Engineer: The target is a putative excisionase from Alphaproteobacteria.

Target sequence: MKALADGLGTKSMNEPYLCSVSDAAKMLGVGRTKLYDMIAKGEILSMQIGTRRLVKVASIRALIERLTGGAA

Starting nanobody, numbered sequentially along the chain: QVQLVESGGGLVQPGGSLRLSCAASGFTLEYNLMTWVRQAPGKGPEWIAVIVDNIKLHRTDSTKGRFTISRDNAKNTLYLQMTSLKPEDTALYYCAKLGVASGRLAIAYRGPGTQVTVSS

In silico complex, binder last:
């Protein structure tokens, strides 16, 4: 199921929508090196939680929207 | 190895409906950026819609509201639900896995496609 966030309000209550660096790279079809470059350039936003770097899913959505031309 | 295989095309009358399927193997669809593209004779490729995770974005105005992209993660299958079909929708339809390259969306892999023909 998911997920620990198995349809629960847990992710939607007080938790930002985040994904792993690996999942973000998959979503964008890039390697890890390219993803880190995109993070460094501010094209993708991330944050450190404990020992893990996580990617803000909202920034992935914004990038895809921009690259599709904001299809109406 | 990555493989995409489309099915569900065929001959249909104007006003009809059709659901195309794209079975994926070698990767899971859920966290991959996927699209349906159509190619009509003598025209350039036309990107219909993109999907990744829970994000869906429609690209072509002429099919908006008539064509819907969706995904079944358990079956690892991508769908294109087509309604109110018109002769202008006649084309080879294929699914594709996308990636970001040089600040643009680019096709990384595609299937061979399934033909949709809308005619009386």
């Amino acid at each position: 199921m998911k997920a620990l966030a198995d349809g629960l309000g847990t992710k939607s209550m007080n938790e930002p929508y985040l994904c792993s660096v690996s999942d973000a790279a998959k979503m964008l079809g890039v390697g890890r090196t390219k993803l880190y470059d995109m993070i460094a350039k501010g094209e993708i936003l991330s944050m450190q939680i404990g020992t893990r770097r996580l990617v803000k899913v909202a920034s992935i959505r914004a990038l895809i929207e921009r690259l599709t031309g904001g299809a109406a | 190895q990555v493989q995409l295989v489309e099915s569900g095309g065929g001959l249909v009358q104007p006003g009809g409906s059709l659901r195309l399927s794209c079975a994926a193997s070698g990767f899971t669809l859920e966290y991959n950026l996927m699209t349906w593209v159509r190619q009509a004779p003598g025209k350039g490729p036309e990107w219909i819609a993109v999907i990744v995770d829970n994000i869906k974005l429609h690209r072509t105005d002429s099919t908006k509201g008539r064509f819907t992209i969706s995904r079944d993660n358990a079956k690892n299958t991508l769908y294109l639900q087509m309604t109110s079909l018109k002769p202008e929708d006649t084309a080879l339809y294929y699914c594709a896995k996308l990636g970001v390259a040089s600040g643009r969306l680019a096709i990384a892999y595609r299937g061979p496609g399934t033909q949709v023909t809308v005619s009386s």

Analyst: All structures and binding effects here are computed rather than measured, and may be mistaken.

Engineer: The first trial is G to N at position 99, in the binder's CDR3. The glycine only grazes target L28 and G29. Does this compromise binding?

Analyst: No, it is a predicted improvement and becomes the template, the best design so far. N99 rests against target G29, probably filling space that glycine leaves empty, although binder Y31 loses contact with target D23.

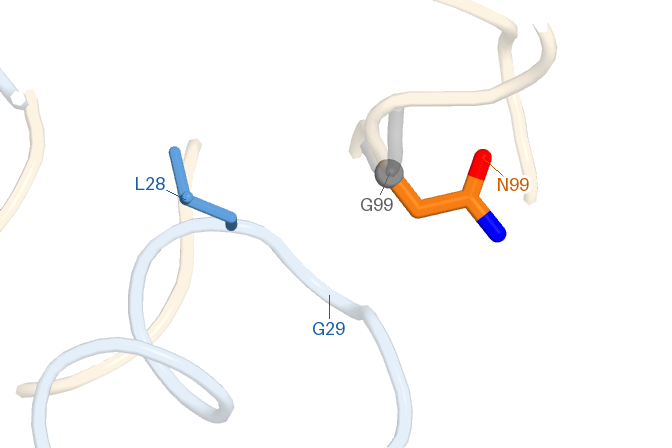
G to N at position 99, with the old residue gray, the new one orange, and target L28 and G29 blue. The close-ups each come from a single predicted structure, whose polar contacts are dashed; the text follows the consensus of the predictions, so the two can differ.

Engineer: In CDR2, N54 has no steady target contact. Which way does affinity move with N to A at position 54?

Analyst: Upward, in the prediction, so A54 stays. It sits against target E15. Binder W47 gains packing and a backbone hydrogen bond at target T68, while binder R59 loses its packing there. The smaller side chain may let the loop settle closer.

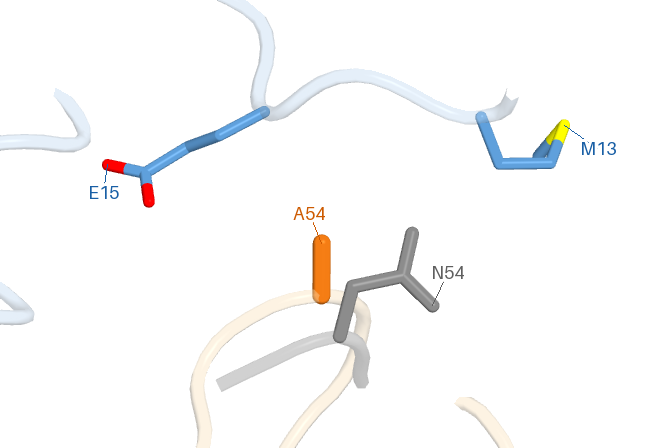
N to A at position 54, with target M13 and E15.

Engineer: Next come T to S at position 28, Y to D at position 31 and N to D at position 99. In CDR1, T28 has no steady contact, while Y31 touches target K26 and shares a backbone hydrogen bond with M27. N99 meets target G29. Harmful or helpful?

Analyst: Very harmful, by prediction, and the template stands. No reliable bound arrangement emerges. Stripping water from two new carboxylates could be costly, but no single mutation can be blamed.

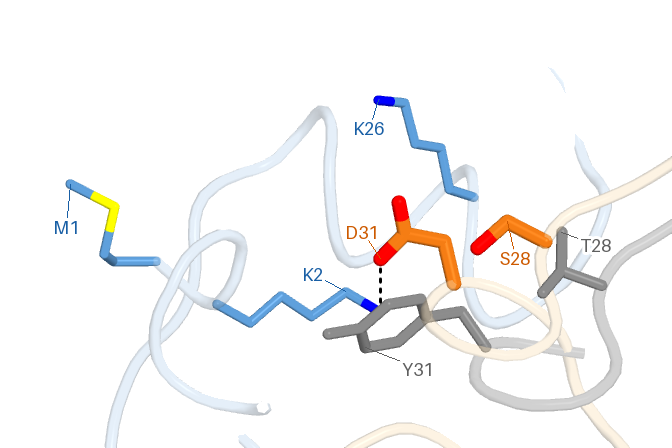
Y to D at position 31 and T to S at position 28, with target M1, K2 and K26.

Engineer: G103 in CDR3 just brushes target L67. Is G to D at position 103 deleterious?

Analyst: No, it is predicted to be about neutral, and is not kept. The aspartate also just brushes L67, so its charge probably stays in water.

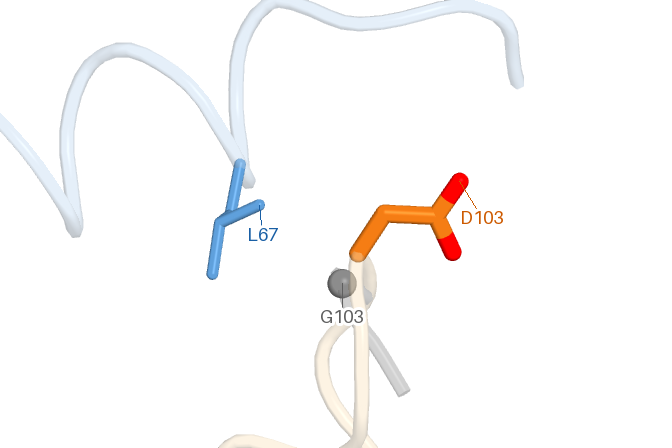
G to D at position 103, with target L67.

Engineer: H58 in CDR2 makes no lasting target contact. In short, what is the expected effect of H to P at position 58?

Analyst: It is expected to diminish binding, so H58 stays. Proline makes no steady contact either, but the binder shifts, losing the hydrogen bond from W47 to target T68 and the contact of A54 with target E15. Proline's constrained backbone may distort CDR2.

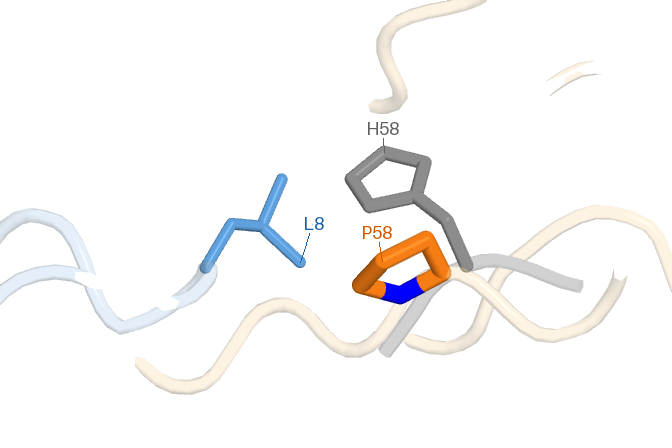
H to P at position 58, with target L8.

Engineer: L33 in CDR1 lies against target I64, and V50 in CDR2 against target T68. Do L to Y at position 33 and V to L at position 50 make a poorer binder?

Analyst: Yes, a far poorer one as modelled, and neither is kept. The binder cannot be placed with confidence. Both side chains grow, so crowding against the target helix is plausible, though either could be responsible.

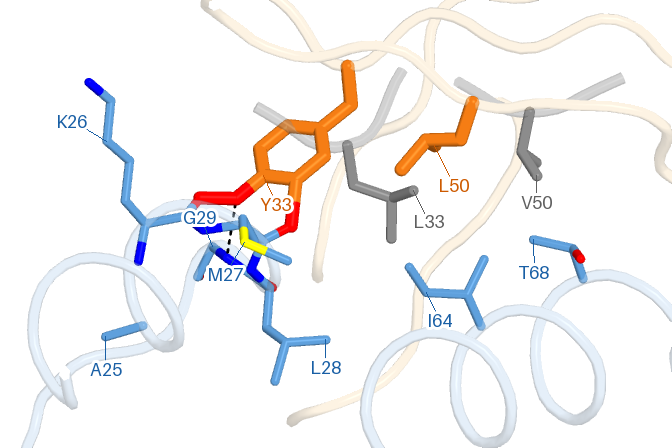
L to Y at position 33 and V to L at position 50, with target residues including M27, L28, I64 and T68.

Engineer: Now Y to N at position 31 with N to V at position 32. Y31 contacts target K26 and the M27 backbone, while N32 hardly reaches K26. Does the pair compromise binding?

Analyst: No, predicted binding improves, and both enter the template. N31 preserves the tyrosine's contacts, so the ring seems dispensable. V32 now leans on target K26, perhaps suiting the lysine's hydrocarbon stem, but the two contributions cannot be separated.

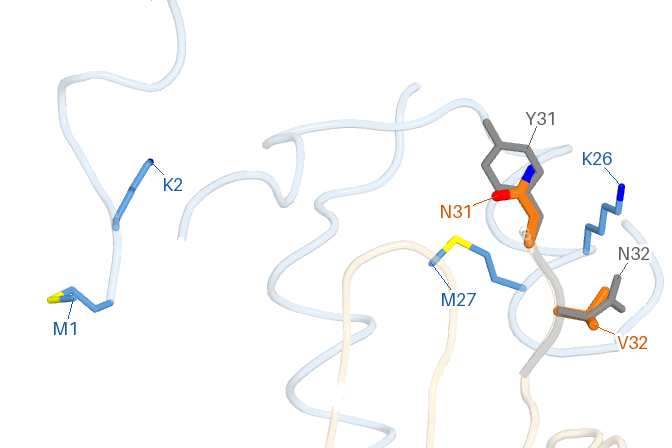
Y to N at position 31 and N to V at position 32, with target M1, K2, K26 and M27.

Engineer: Take D to G at position 53, L to I at position 57 and I to L at position 107. In CDR2, D53 grazes target M27 and L57 rests on target I64 and E65. I107 in CDR3 has no steady contact. Where does affinity go?

Analyst: Computed affinity goes up, and all three are kept. I57 retains the leucine's partners, while G53 and L107 have none. Binder W47 gains contact with target A72, the K56 backbone hydrogen-bonds to target R61, and R59 hydrogen-bonds to target T68. Together, the mutations may seat CDR2 better along the helix.

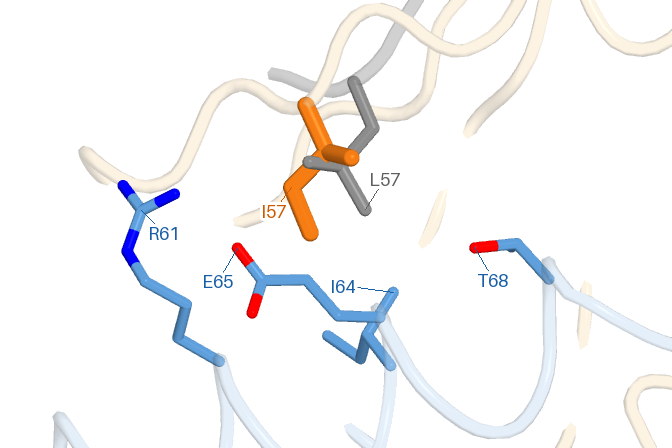
L to I at position 57, with target R61, I64, E65 and T68.

Engineer: R104 in CDR3 only skims target L67. Is R to M at position 104 harmful or helpful?

Analyst: Harmful, the prediction suggests, so R104 remains. Methionine skims L67 too, and binder L105 gains contact with target T68. The contacts do not explain the decline.

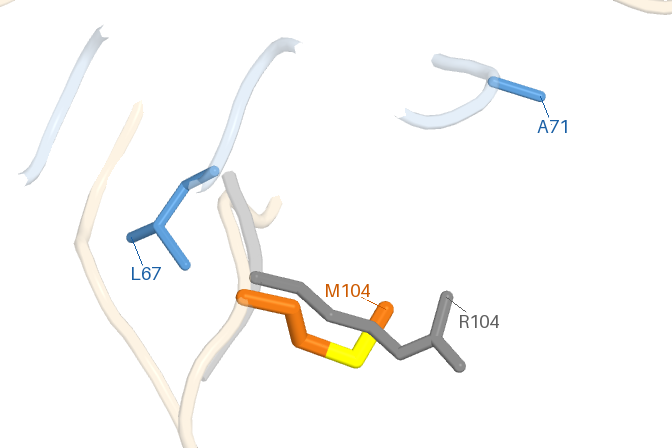
R to M at position 104, with target L67 and A71.

Engineer: Neither T28 nor L29 in CDR1 steadily touches the target. Are T to S at position 28 and L to I at position 29 deleterious together?

Analyst: No, they are predicted to be advantageous and join the template. Neither new residue makes steady contact, but binder N31 and L33 now pack against target M27. The pair may act indirectly, through the loop's shape.

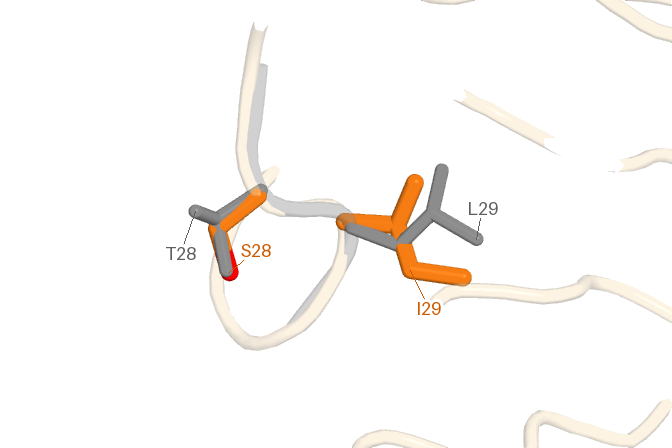
T to S at position 28 and L to I at position 29, with no target residue near enough to draw.

Engineer: In CDR2, I55 nestles among target E15, V57, I60 and R61. R59 packs against target T68 and hydrogen-bonds to it, including its backbone. What is expected from I to T at position 55 with R to Y at position 59?

Analyst: Binding is expected to fall sharply, and the template stands. T55 retains only target R61, and Y59 touches T68 without the hydrogen bonds. Binder framework residues V37 and P45 also let go of target A72. Lost hydrophobic packing and lost hydrogen bonds could both contribute.

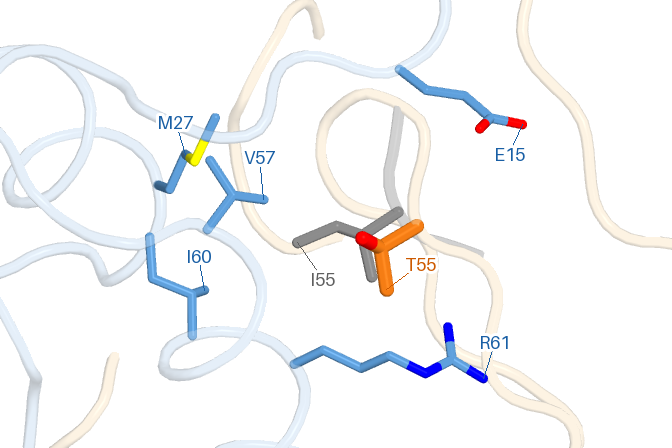
I to T at position 55, with target E15, M27, V57, I60 and R61.

Engineer: L98 in CDR3 lightly touches target L28. Does L to S at position 98 give a poorer binder?

Analyst: No, a roughly equivalent one by prediction, and L98 stays. Serine has no steady contact, and binder L33 loses its hold on target M27 and L28, apparently at little cost.

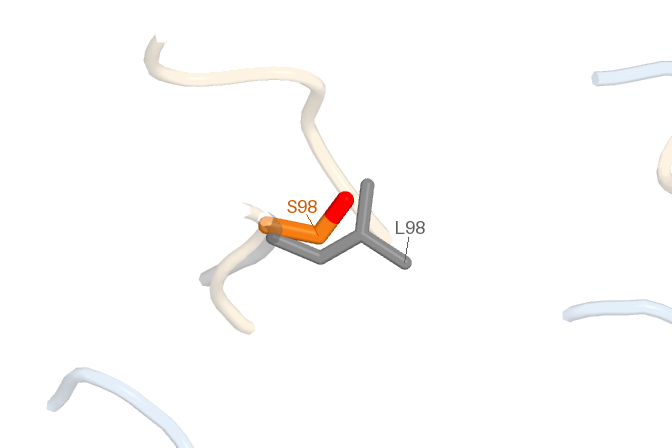
L to S at position 98, with no target residue near enough to draw.

Engineer: Next are I to N at position 55 and I to V at position 57. I55 meets target E15, V57, I60 and R61, and I57 meets target I64 and E65. Do these compromise binding?

Analyst: Yes, severely in the prediction, so neither is kept. N55 only grazes target E15, V57 and R61, whereas the new valine keeps both partners and adds R61. Binder contacts from N31 to target M27 and from V37 and P45 to target A72 also suffer. A polar amide probably suits the hydrophobic patch poorly, though position 55 is not tested alone.

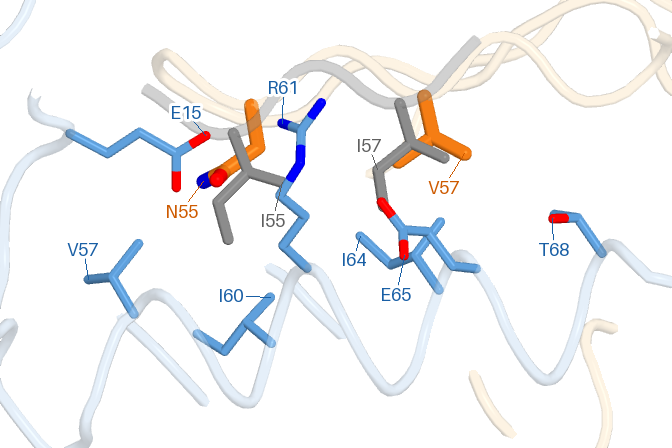
I to N at position 55 and I to V at position 57, with target residues including E15, V57, I60, R61 and I64.

Engineer: Back to binder L98 and its light touch on target L28. Which way does affinity move with L to D at position 98?

Analyst: Steeply downward, as computed, so leucine remains. Aspartate has no steady contact. Binder N31 gains a backbone hydrogen bond to target M27, but N31 and L33 stop packing there, and V37 leaves target A72. Since serine is tolerated, the likely trouble is the charge, which may unsettle the nearby loops.

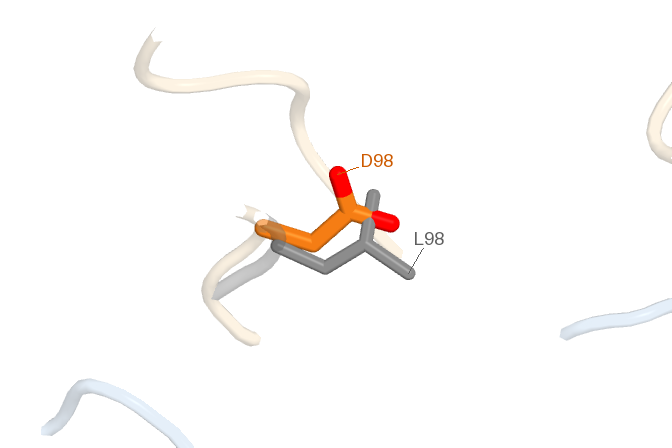
L to D at position 98, with no target residue near enough to draw.

Engineer: Binder R59 holds target T68 through packing and hydrogen bonds. Is R to Y at position 59 harmful or helpful alone?

Analyst: Very harmful, according to the prediction, and R59 stays. Tyrosine still touches and hydrogen-bonds to T68 but misses its backbone. Binder L33 loses packing with target M27, and the framework's grip on target A72 loosens. Arginine's flexible reach may help secure the target's tail. This mutation could by itself account for the earlier drop alongside T55.

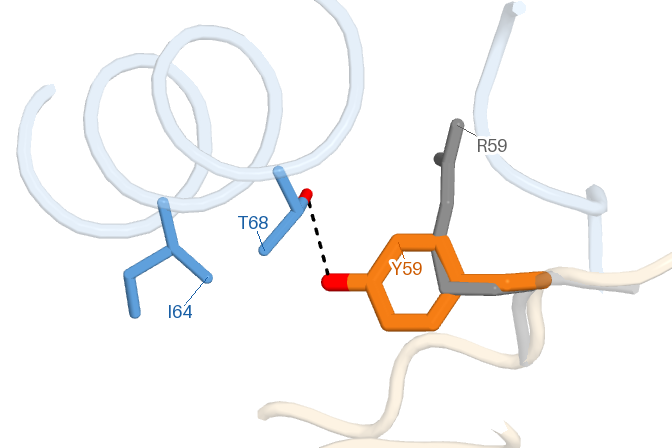
R to Y at position 59, with the old binder overlaid on the new pose beside target I64 and T68.

Engineer: V100 in CDR3 sits among target L28, L63 and L67 and shares a backbone hydrogen bond with L28. Is V to I at position 100 deleterious?

Analyst: Yes, it is predicted to be strongly deleterious and is not kept. Isoleucine touches the same leucines but loses the hydrogen bond, while binder N31 and L33 lose contacts with target M27 and N31 moves onto K26. The extra carbon may wedge the backbones apart.

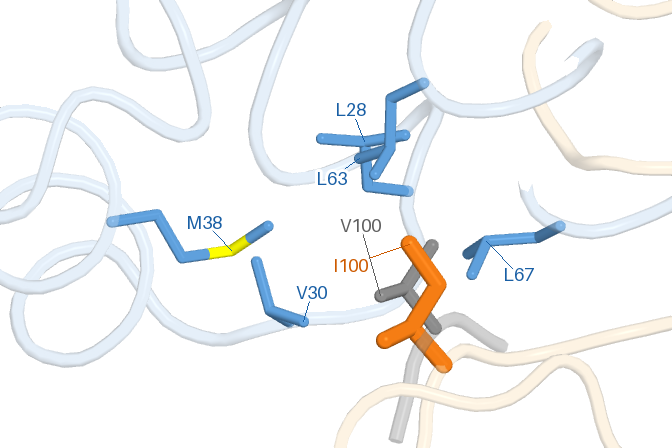
V to I at position 100, with target L28, V30, M38, L63 and L67.

Engineer: Which design is best overall?

Analyst: The template from the tenth trial, carrying S28, I29, N31, V32, G53, A54, I57, N99 and L107. It is predicted to bind far better than the starting design, with a confidently modelled interface.

Final sequence: QVQLVESGGGLVQPGGSLRLSCAASGFSIENVLMTWVRQAPGKGPEWIAVIVGAIKIHRTDSTKGRFTISRDNAKNTLYLQMTSLKPEDTALYYCAKLNVASGRLALAYRGPGTQVTVSS

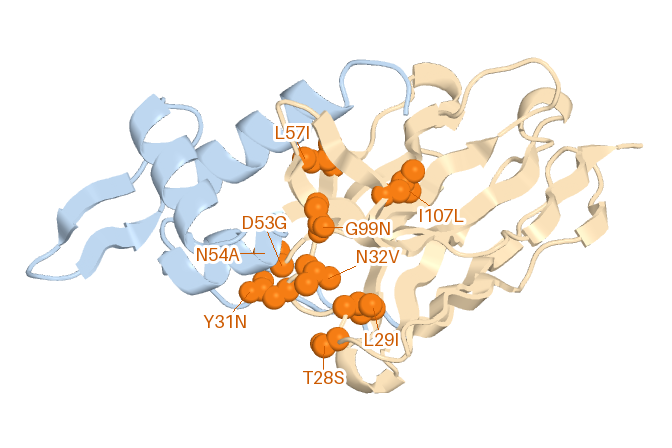
The final complex, with the target pale blue, the binder pale orange and side chains that differ from the start as orange spheres.

Engineer: What does this target want from a binder?

Analyst: The predictions favor closely fitted aliphatic side chains: valine at binder position 100 against target L28, L63 and L67, and probably isoleucine at 55 against target V57 and I60. Binder L33, V50 and I57 cover target I64. Arginine is favored at 59 for hydrogen bonding to target T68, while framework V37, P45 and W47 hold the tail.

At the edges, they favor asparagine at 99 beside target G29, alanine at 54 beside target E15, and the N31 and V32 pair along target K26 and M27.

They argue against isoleucine at 100, tyrosine at 59, aspartate at 98, proline at 58 and methionine at 104. On the weaker evidence of combined mutations, they also disfavor polar residues at 55, joint enlargement of 33 and 50, and paired aspartates at 31 and 99.